The surface this binder covers is a patch of strands and neighbouring loops on a MoaD/ThiS family protein from Candidatus Yanofskybacteria. It offers exposed backbone, small polar side chains and several leucines.

Target sequence: METEKPKDRNPSTKELEHTVTIGGKPEKVSLEPGARLSDLLKKFLKTHPGLNLAGHSILLNSRLINHHEGELKENPILVQPSTVTIAPRLSGG

Starting binder, a 67-residue minibinder: SKSTKERIIKKLQKYLGDDPEFQKFLEEQEKSDDDEDEEELIEIFYQFFYNNNYDISADQFYKILRS

Predicted complex (target, then binder):
Amino acid sequence: METEKPKDRNPSTKELEHTVTIGGKPEKVSLEPGARLSDLLKKFLKTHPGLNLAGHSILLNSRLINHHEGELKENPILVQPSTVTIAPRLSGG
Amino acid sequence: SKSTKERIIKKLQKYLGDDPEFQKFLEEQEKSDDDEDEEELIEIFYQFFYNNNYDISADQFYKILRS
């Protein structure tokens, strides 16, 4: 009997897809709404074990996010799809 | 400081010309009301070059800012 209508809605629409870029290589990272920047970075770092944020600068939506040894001084909730970019600190810090 | 930001943009725009990715980045920077100091601004704009594959070293970036 093929006349039953399956539900077409998929709860996966609850996740927000963020982008993290380092070295010009964007990677998509999905998190539930209400996750914080730290959650995004933690998930990204799990697939980049050689990356140490201590020597890097971090932008969230083109805004510089200060941190100490990777410990964020600002840790906003990501309420919309966001872009994070990471680059080596220019002054060699 | 806004005057510091505009000076940096002017230098970088001489190097980049009408690059569309740079213009998009400038539009995003204009939305920010942050009062960044010179060191912060230099880091922000270096990030743009690094992450848009402009193959520029830190030394070359500083040369652009000093030109």

Initially, the binder's third helix lies across target strand residues Ser57, Leu59 and Thr85 to Pro88, flanked by target Leu64, Leu90 and Thr21 to Gly24. All structures and binding changes here are computed, and none is confirmed by measurement. Each step makes substitutions in the incumbent, the best binder so far, and they carry forward only if the variant beats it.

Problem 1. Does the Glu40→Met + Ile44→Ala variant outperform the incumbent at binding?

Solution. No, it is predicted to underperform badly. In the incumbent, both positions rest on target Leu64, and Ile44 also meets target Leu59. The variant has no reliable placement. Alanine may leave these leucines uncovered, though Met40 could share the blame.

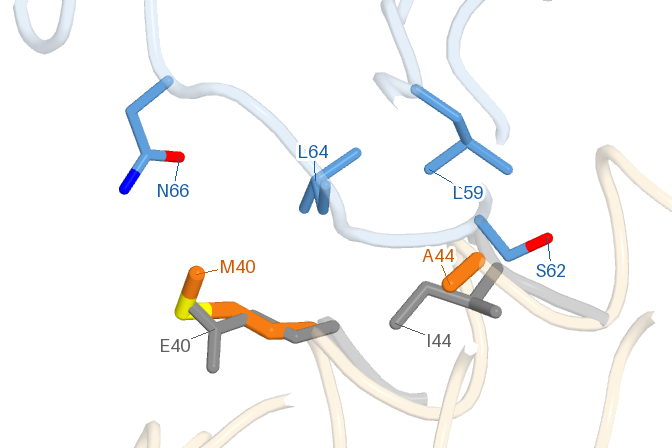
Ile44→Ala and Glu40→Met near target Leu59 and Leu64, with old side chains gray, new ones orange and target residues blue. Throughout, dashed lines are the polar contacts of just the one model drawn; a bond that most other predictions lack is treated as absent in the text.

Problem 2. Categorise Phe49→Leu + Ala58→Lys: affinity-enhancing, affinity-reducing or affinity-neutral.

Solution. Affinity-reducing, by prediction. Alanine only grazes target Leu90, whereas lysine packs against it and hydrogen-bonds to the target Arg89 backbone. Position 49 has no stable contact either way. Binder Gln29 loses its bond to the target Ser62 backbone, which may offset the gain.

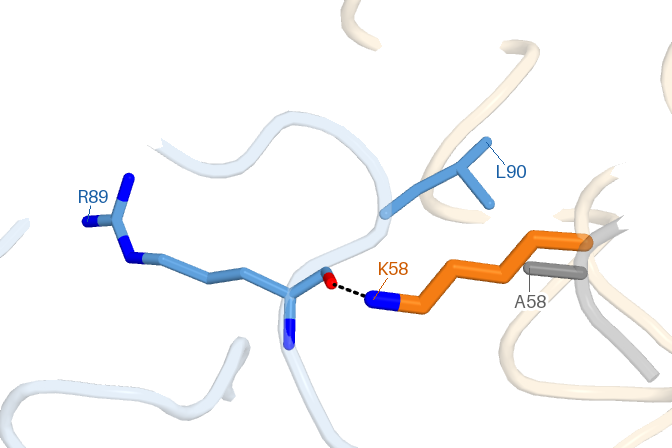
Ala58→Lys beside target Arg89 and Leu90.

Problem 3. Should Asn51→Gln + Tyr62→Trp go into the affinity-maturation round?

Solution. No; the pair is predicted to undermine binding severely. Binder Asn51 hydrogen-bonds to the backbone of target Gly23, Gly24 and Ile86, while binder Tyr62 lies against target Leu90. The variant cannot be docked with confidence. A longer amide may overshoot those backbone partners, but tryptophan's effect is not separable.

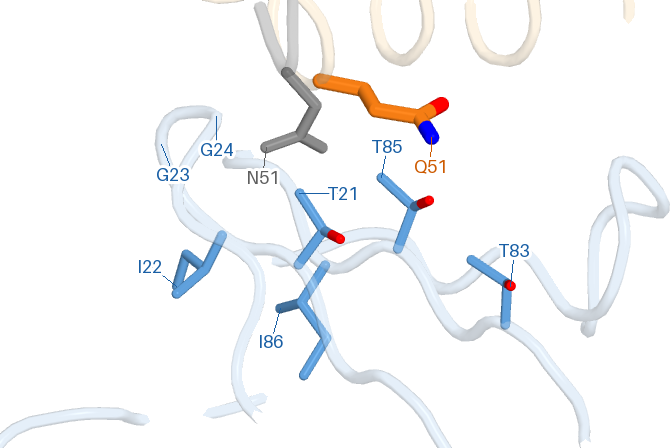
Asn51→Gln with target Gly23, Gly24 and Ile86.

Problem 4. Does Glu28→Leu + Ala58→Lys improve binding, or is it a liability?

Solution. Neither; it is predicted to be neutral. Leucine cannot keep glutamate's hydrogen bond to target Ser62. Lys58 again engages target Arg89 and Leu90, and binder Glu43 gains a bond to the target Ser91 backbone. Gains and losses may cancel.

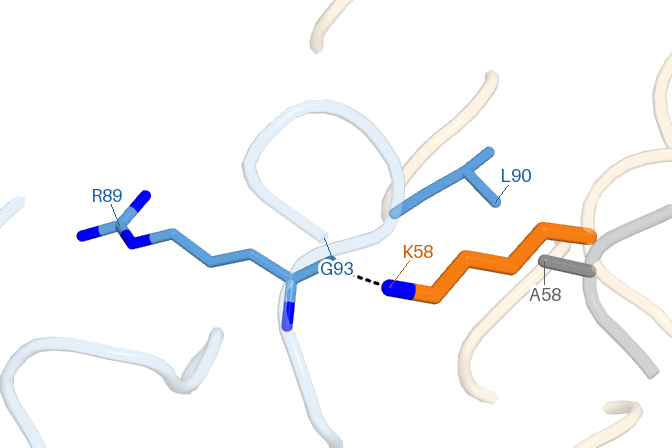
Ala58→Lys near target Arg89, Leu90 and Gly93.

Problem 5. Would you expect Asp34→Tyr + Gln47→Ile to help this binder engage the target?

Solution. No, modelled engagement seems unaffected. Tyr34 replaces a salt bridge to target Arg63 with a hydrogen bond. Ile47 gives up glutamine's hydrogen bonds to target Ser57 and Thr85 but still fits against the strands. Binder Glu43 picks up target Ser57 and Leu64, perhaps compensating, while binder Tyr50 loses touch with target Ile22.

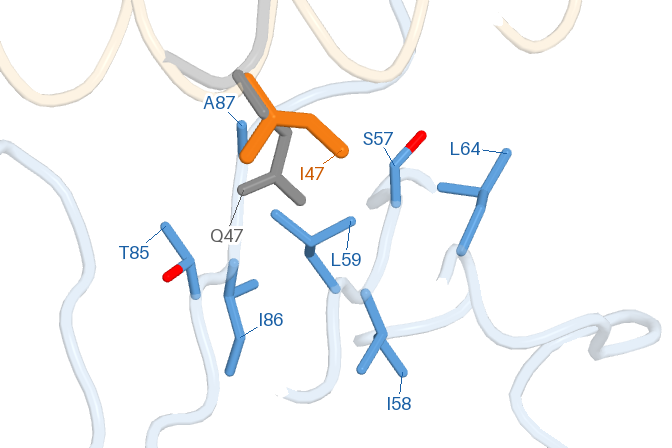
Gln47→Ile over target Ser57, Leu59, Thr85 and Ala87.

Problem 6. Does the Phe25→Trp + Gln47→Arg variant still hold onto the target as well as before?

Solution. No, its predicted hold is far weaker, and its position is uncertain. Binder Phe25 only brushes target Ser62, whereas Gln47 sits centrally on the strands. A long, charged arginine plausibly fits poorly there, although the larger tryptophan could also interfere.

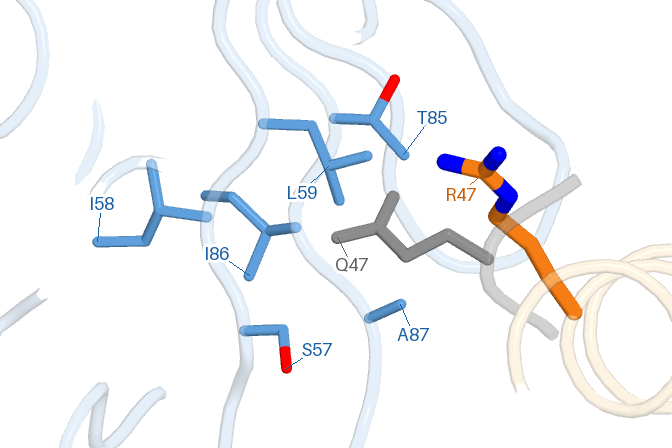
Gln47→Arg with target Ser57, Leu59 and Thr85.

Problem 7. Does the Tyr46→Arg + Gln47→Glu variant outperform the incumbent at binding?

Solution. No, it falls far behind in prediction, with no dependable binding mode. Arginine replaces a ring that covers target Leu90. Glutamate keeps glutamine's shape but adds charge and cannot donate hydrogen bonds to backbone carbonyls. Either change could be costly.

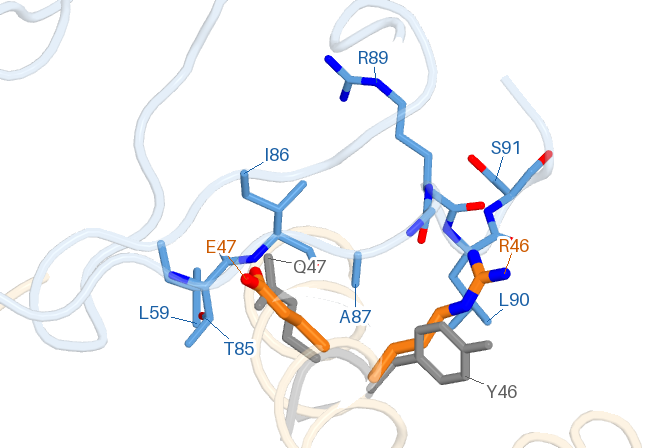
Gln47→Glu and Tyr46→Arg, laid onto the earlier design's pose, near target Thr85, Ala87 and Leu90.

Problem 8. Is Glu39→Tyr + Glu43→Gln affinity-enhancing, affinity-reducing or affinity-neutral?

Solution. Affinity-enhancing, as computed, and this variant becomes the incumbent. Glu39 has no lasting contact, but tyrosine reaches target Gly92 and hydrogen-bonds to the target Leu90 backbone. Gln43 preserves glutamate's packing and backbone bond at that leucine. The added reach, the removal of two negative charges, or both may help.

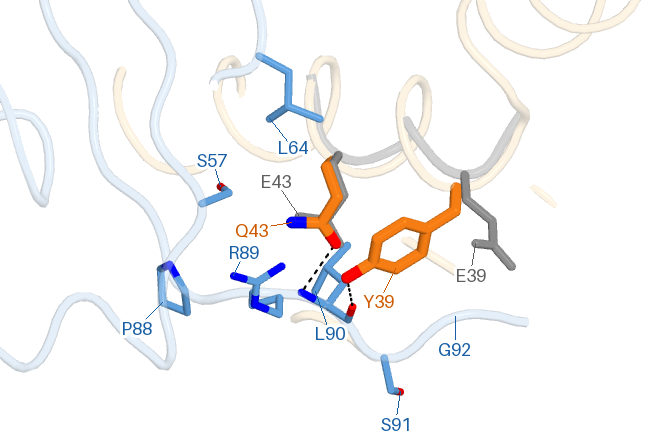
Glu43→Gln and Glu39→Tyr beside target Leu90 and Gly92.

Problem 9. Should Glu36→Tyr + Phe49→Leu go into the affinity-maturation round?

Solution. Yes; the pair is predicted to boost binding, and both substitutions join the incumbent. Unlike glutamate, Tyr36 reaches from its loop to target Leu64, meeting it with both packing and a backbone hydrogen bond. Position 49 stays off the interface, so tyrosine is the likelier contributor, though it is not tested alone.

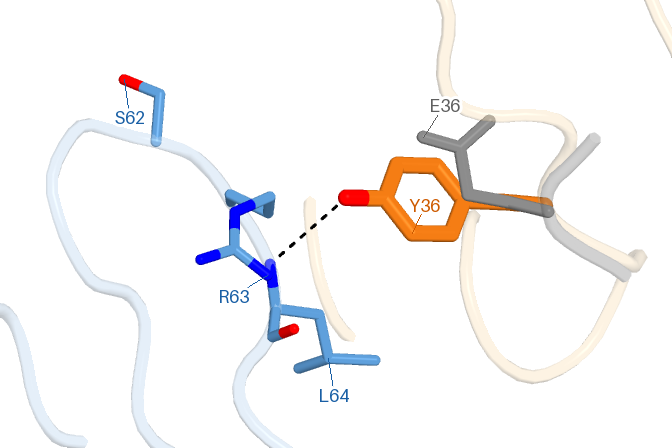
Glu36→Tyr beside target Arg63 and Leu64.

Problem 10. Does Tyr46→Val + Asn51→Ala improve binding, or is it a liability?

Solution. It is a major predicted liability, leaving no trustworthy complex. Valine has less reach than the tyrosine covering target Leu90, and alanine cannot make asparagine's side-chain bonds to the target backbone. Two anchors are probably weakened together.

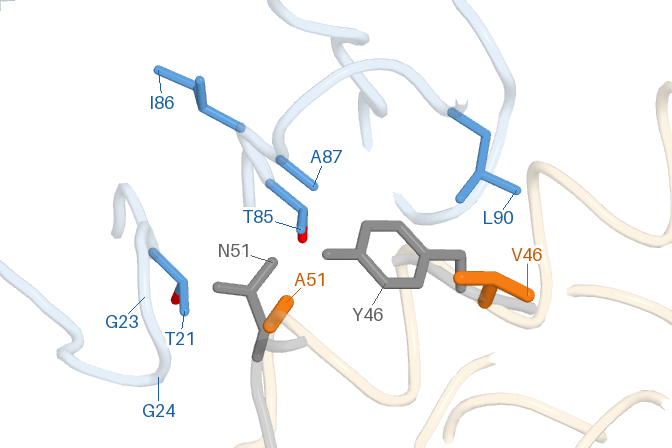
Asn51→Ala and Tyr46→Val with target Gly23, Gly24, Ile86 and Leu90.

Problem 11. Would you expect Ile42→Tyr + Tyr62→Asp to help this binder engage the target?

Solution. No, predicted engagement stays about the same. Binder position 42 skims target Leu90 with either side chain. Asp62 gives up tyrosine's packing on that leucine and its bond to the target Ser91 backbone, suggesting that these contacts are dispensable.

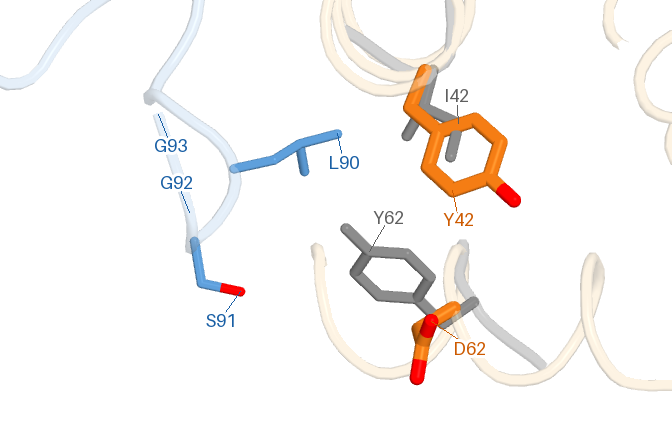
Tyr62→Asp and Ile42→Tyr near target Leu90 and Ser91.

Problem 12. Does the Tyr50→Glu + Asn51→Glu variant still hold onto the target as well as before?

Solution. No, it is expected to hold on much less well. Binder Tyr50 spreads over target Ile22, Gly23, Ala87 and Pro88, beside the backbone bonds of binder Asn51. With two glutamates, the model finds no convincing fit. Nonpolar surface and backbone carbonyls probably repay little of the cost of stripping water from carboxylates.

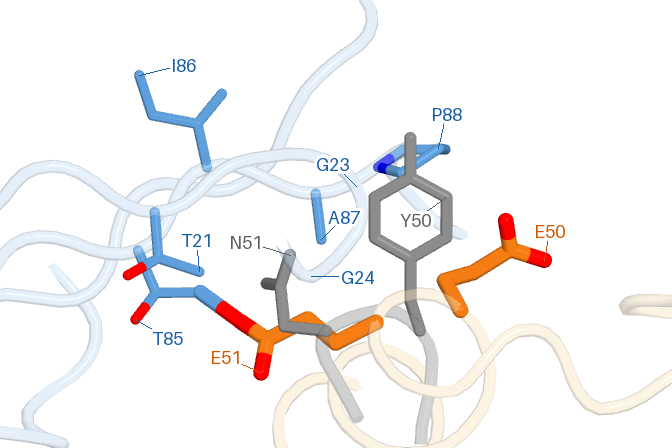
Asn51→Glu and Tyr50→Glu near target Gly23, Gly24, Ile86 and Pro88.

Problem 13. Does the Tyr50→His + Asn51→Asp variant outperform the incumbent at binding?

Solution. No, it is predicted to do far worse, and its placement is unresolved. Histidine offers a smaller, more polar ring to the patch around target Ala87. Aspartate matches asparagine's size but lacks its donor group. Similar shapes seem insufficient for this pair.

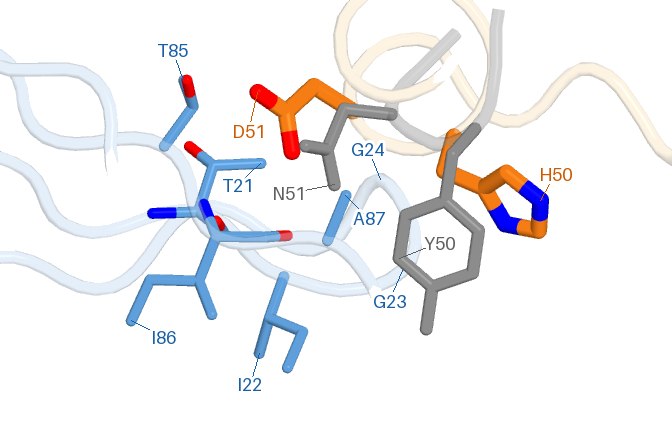
Asn51→Asp and Tyr50→His, laid onto the earlier design's pose, with target Ile22, Gly23, Gly24 and Ile86.

Problem 14. Categorise Asp34→Glu + Tyr62→Lys: affinity-enhancing, affinity-reducing or affinity-neutral.

Solution. The prediction is affinity-enhancing, and both substitutions enter the incumbent. By this stage binder Asp34 touches target Arg63 without its original salt bridge, which the longer glutamate restores. Lys62 drops tyrosine's bond to target Ser91 and scarcely reaches target Leu90. The bridge is a plausible source of the gain, but lysine may contribute.

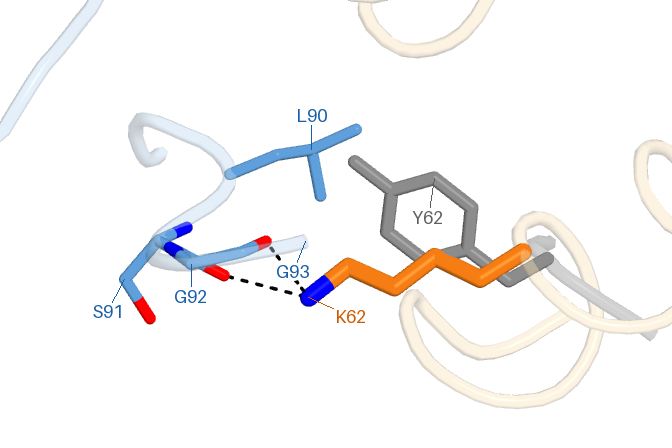
Tyr62→Lys near target Leu90 and Ser91.

Problem 15. Should Ile44→Tyr + Ala58→Lys go into the affinity-maturation round?

Solution. No; the pair seems to undermine modelled binding. Tyr44 keeps target Leu59 but trades target Leu64 for Ser62, and binder Glu28 loses its hydrogen bond to that serine. Lys58 makes its usual contacts with target Arg89 and Leu90. The ring may be too bulky to nest between the leucines as isoleucine does.

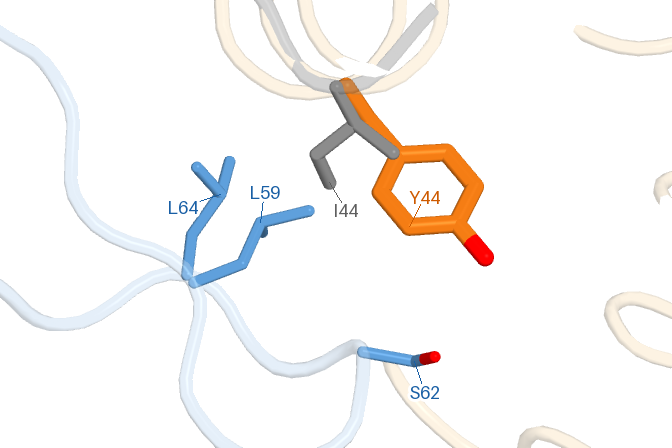
Ile44→Tyr with target Leu59, Ser62 and Leu64.

Problem 16. Does Tyr39→Val + Tyr50→Ala improve binding, or is it a liability?

Solution. It is computed to be a serious liability, with no credible docking. Binder Tyr39 now only grazes target Arg89 and Leu90, whereas Tyr50 covers a broad patch from target Ile22 to Pro88 on the adjacent strand. Losing that cover is the likelier cause.

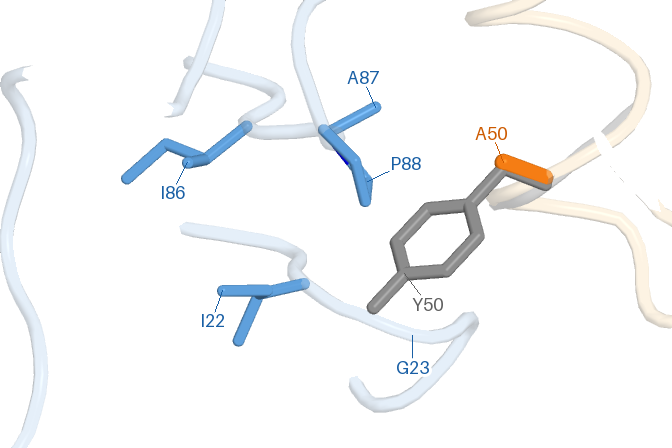
Tyr50→Ala over target Ile22, Gly23, Ala87 and Pro88.

Problem 17. Would you expect Thr4→Ile + Ala58→Lys to help this binder engage the target?

Solution. No, engagement appears unchanged in the model. Binder position 4 makes no sustained contact before or after. Lys58 again adds its bond to target Arg89 and packing on target Leu90, so these contacts do not explain the flat result. An extra contact need not pay.

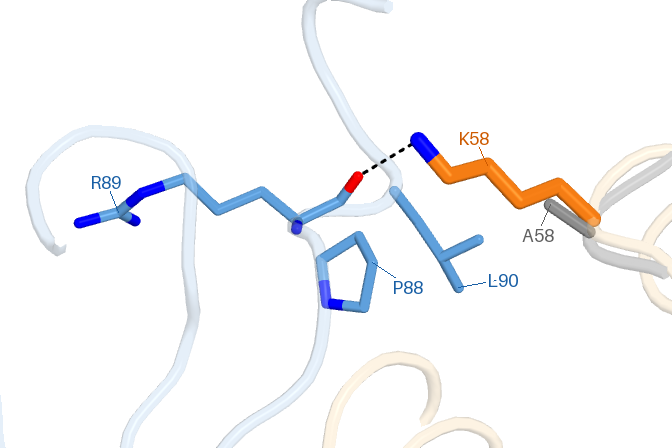
Ala58→Lys alongside target Pro88, Arg89 and Leu90.

Problem 18. Does the Gln47→Leu + Lys62→Tyr variant still hold onto the target as well as before?

Solution. No, its predicted grip is much poorer. Leu47 still lies on the strands but forfeits the hydrogen bonds to target Ser57 and Thr85, while binder Tyr62 makes only glancing contact. Binder Glu28 also loses target Ser62, and binder Gln43 loses target Arg89, despite some new packing elsewhere. Isoleucine lacks the same bonds without a net penalty in step 5, so side-chain shape or the accompanying changes probably matter too.

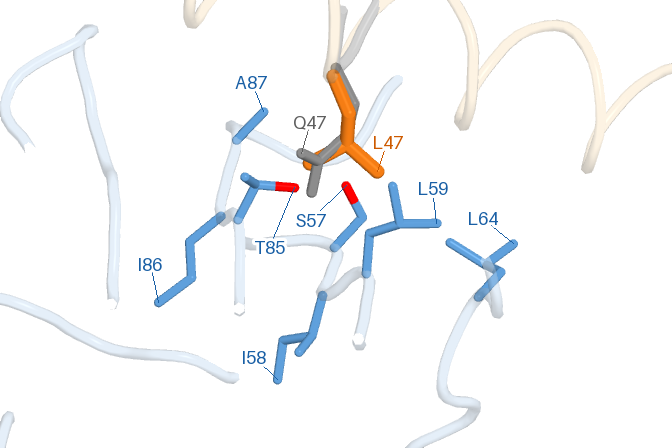
Gln47→Leu over target Ser57, Leu59, Thr85 and Ala87.

The best design is the incumbent from step 14, carrying Asp34→Glu + Glu36→Tyr + Glu39→Tyr + Glu43→Gln + Phe49→Leu + Tyr62→Lys. It is predicted to bind far better than the starting binder, through a confidently modelled interface.

Final sequence: SKSTKERIIKKLQKYLGDDPEFQKFLEEQEKSDEDYDEYELIQIFYQFLYNNNYDISADQFKKILRS

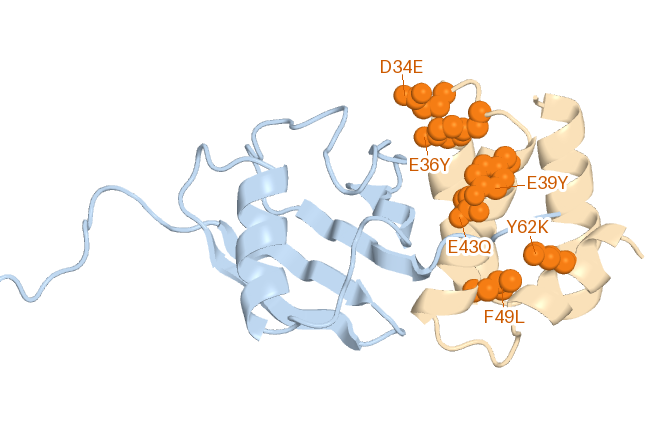
The whole final complex, with the target pale blue, the binder pale orange and side chains that differ from the start as orange spheres.

The predictions favor preserving the core of the binder's third helix: compact, hydrophobic Ile44 against target Leu59 and Leu64, aromatic Tyr46 on target Leu90, and broad Tyr50 over target Ala87 and Pro88. They favor neutral amides at binder positions 47 and 51, where glutamine bonds to target Ser57 and Thr85 and asparagine to the backbone of target Gly23, Gly24 and Ile86. Binder Glu28, Glu40 and Phe61 keep supporting contacts.

Predicted gains come around this core, from pairs that include binder Glu34 facing target Arg63, Tyr36 on target Leu64, and Tyr39 with Gln43 near target Leu90. Binder position 62 needs no aromatic ring, and Lys58 brings no evident benefit. Since every substitution is tested with a partner, individual roles remain inferences, but the predictions argue against putting charge at binder positions 46, 47, 50 or 51, using leucine at 47, shrinking the core side chains, or enlarging those at 44 and 51.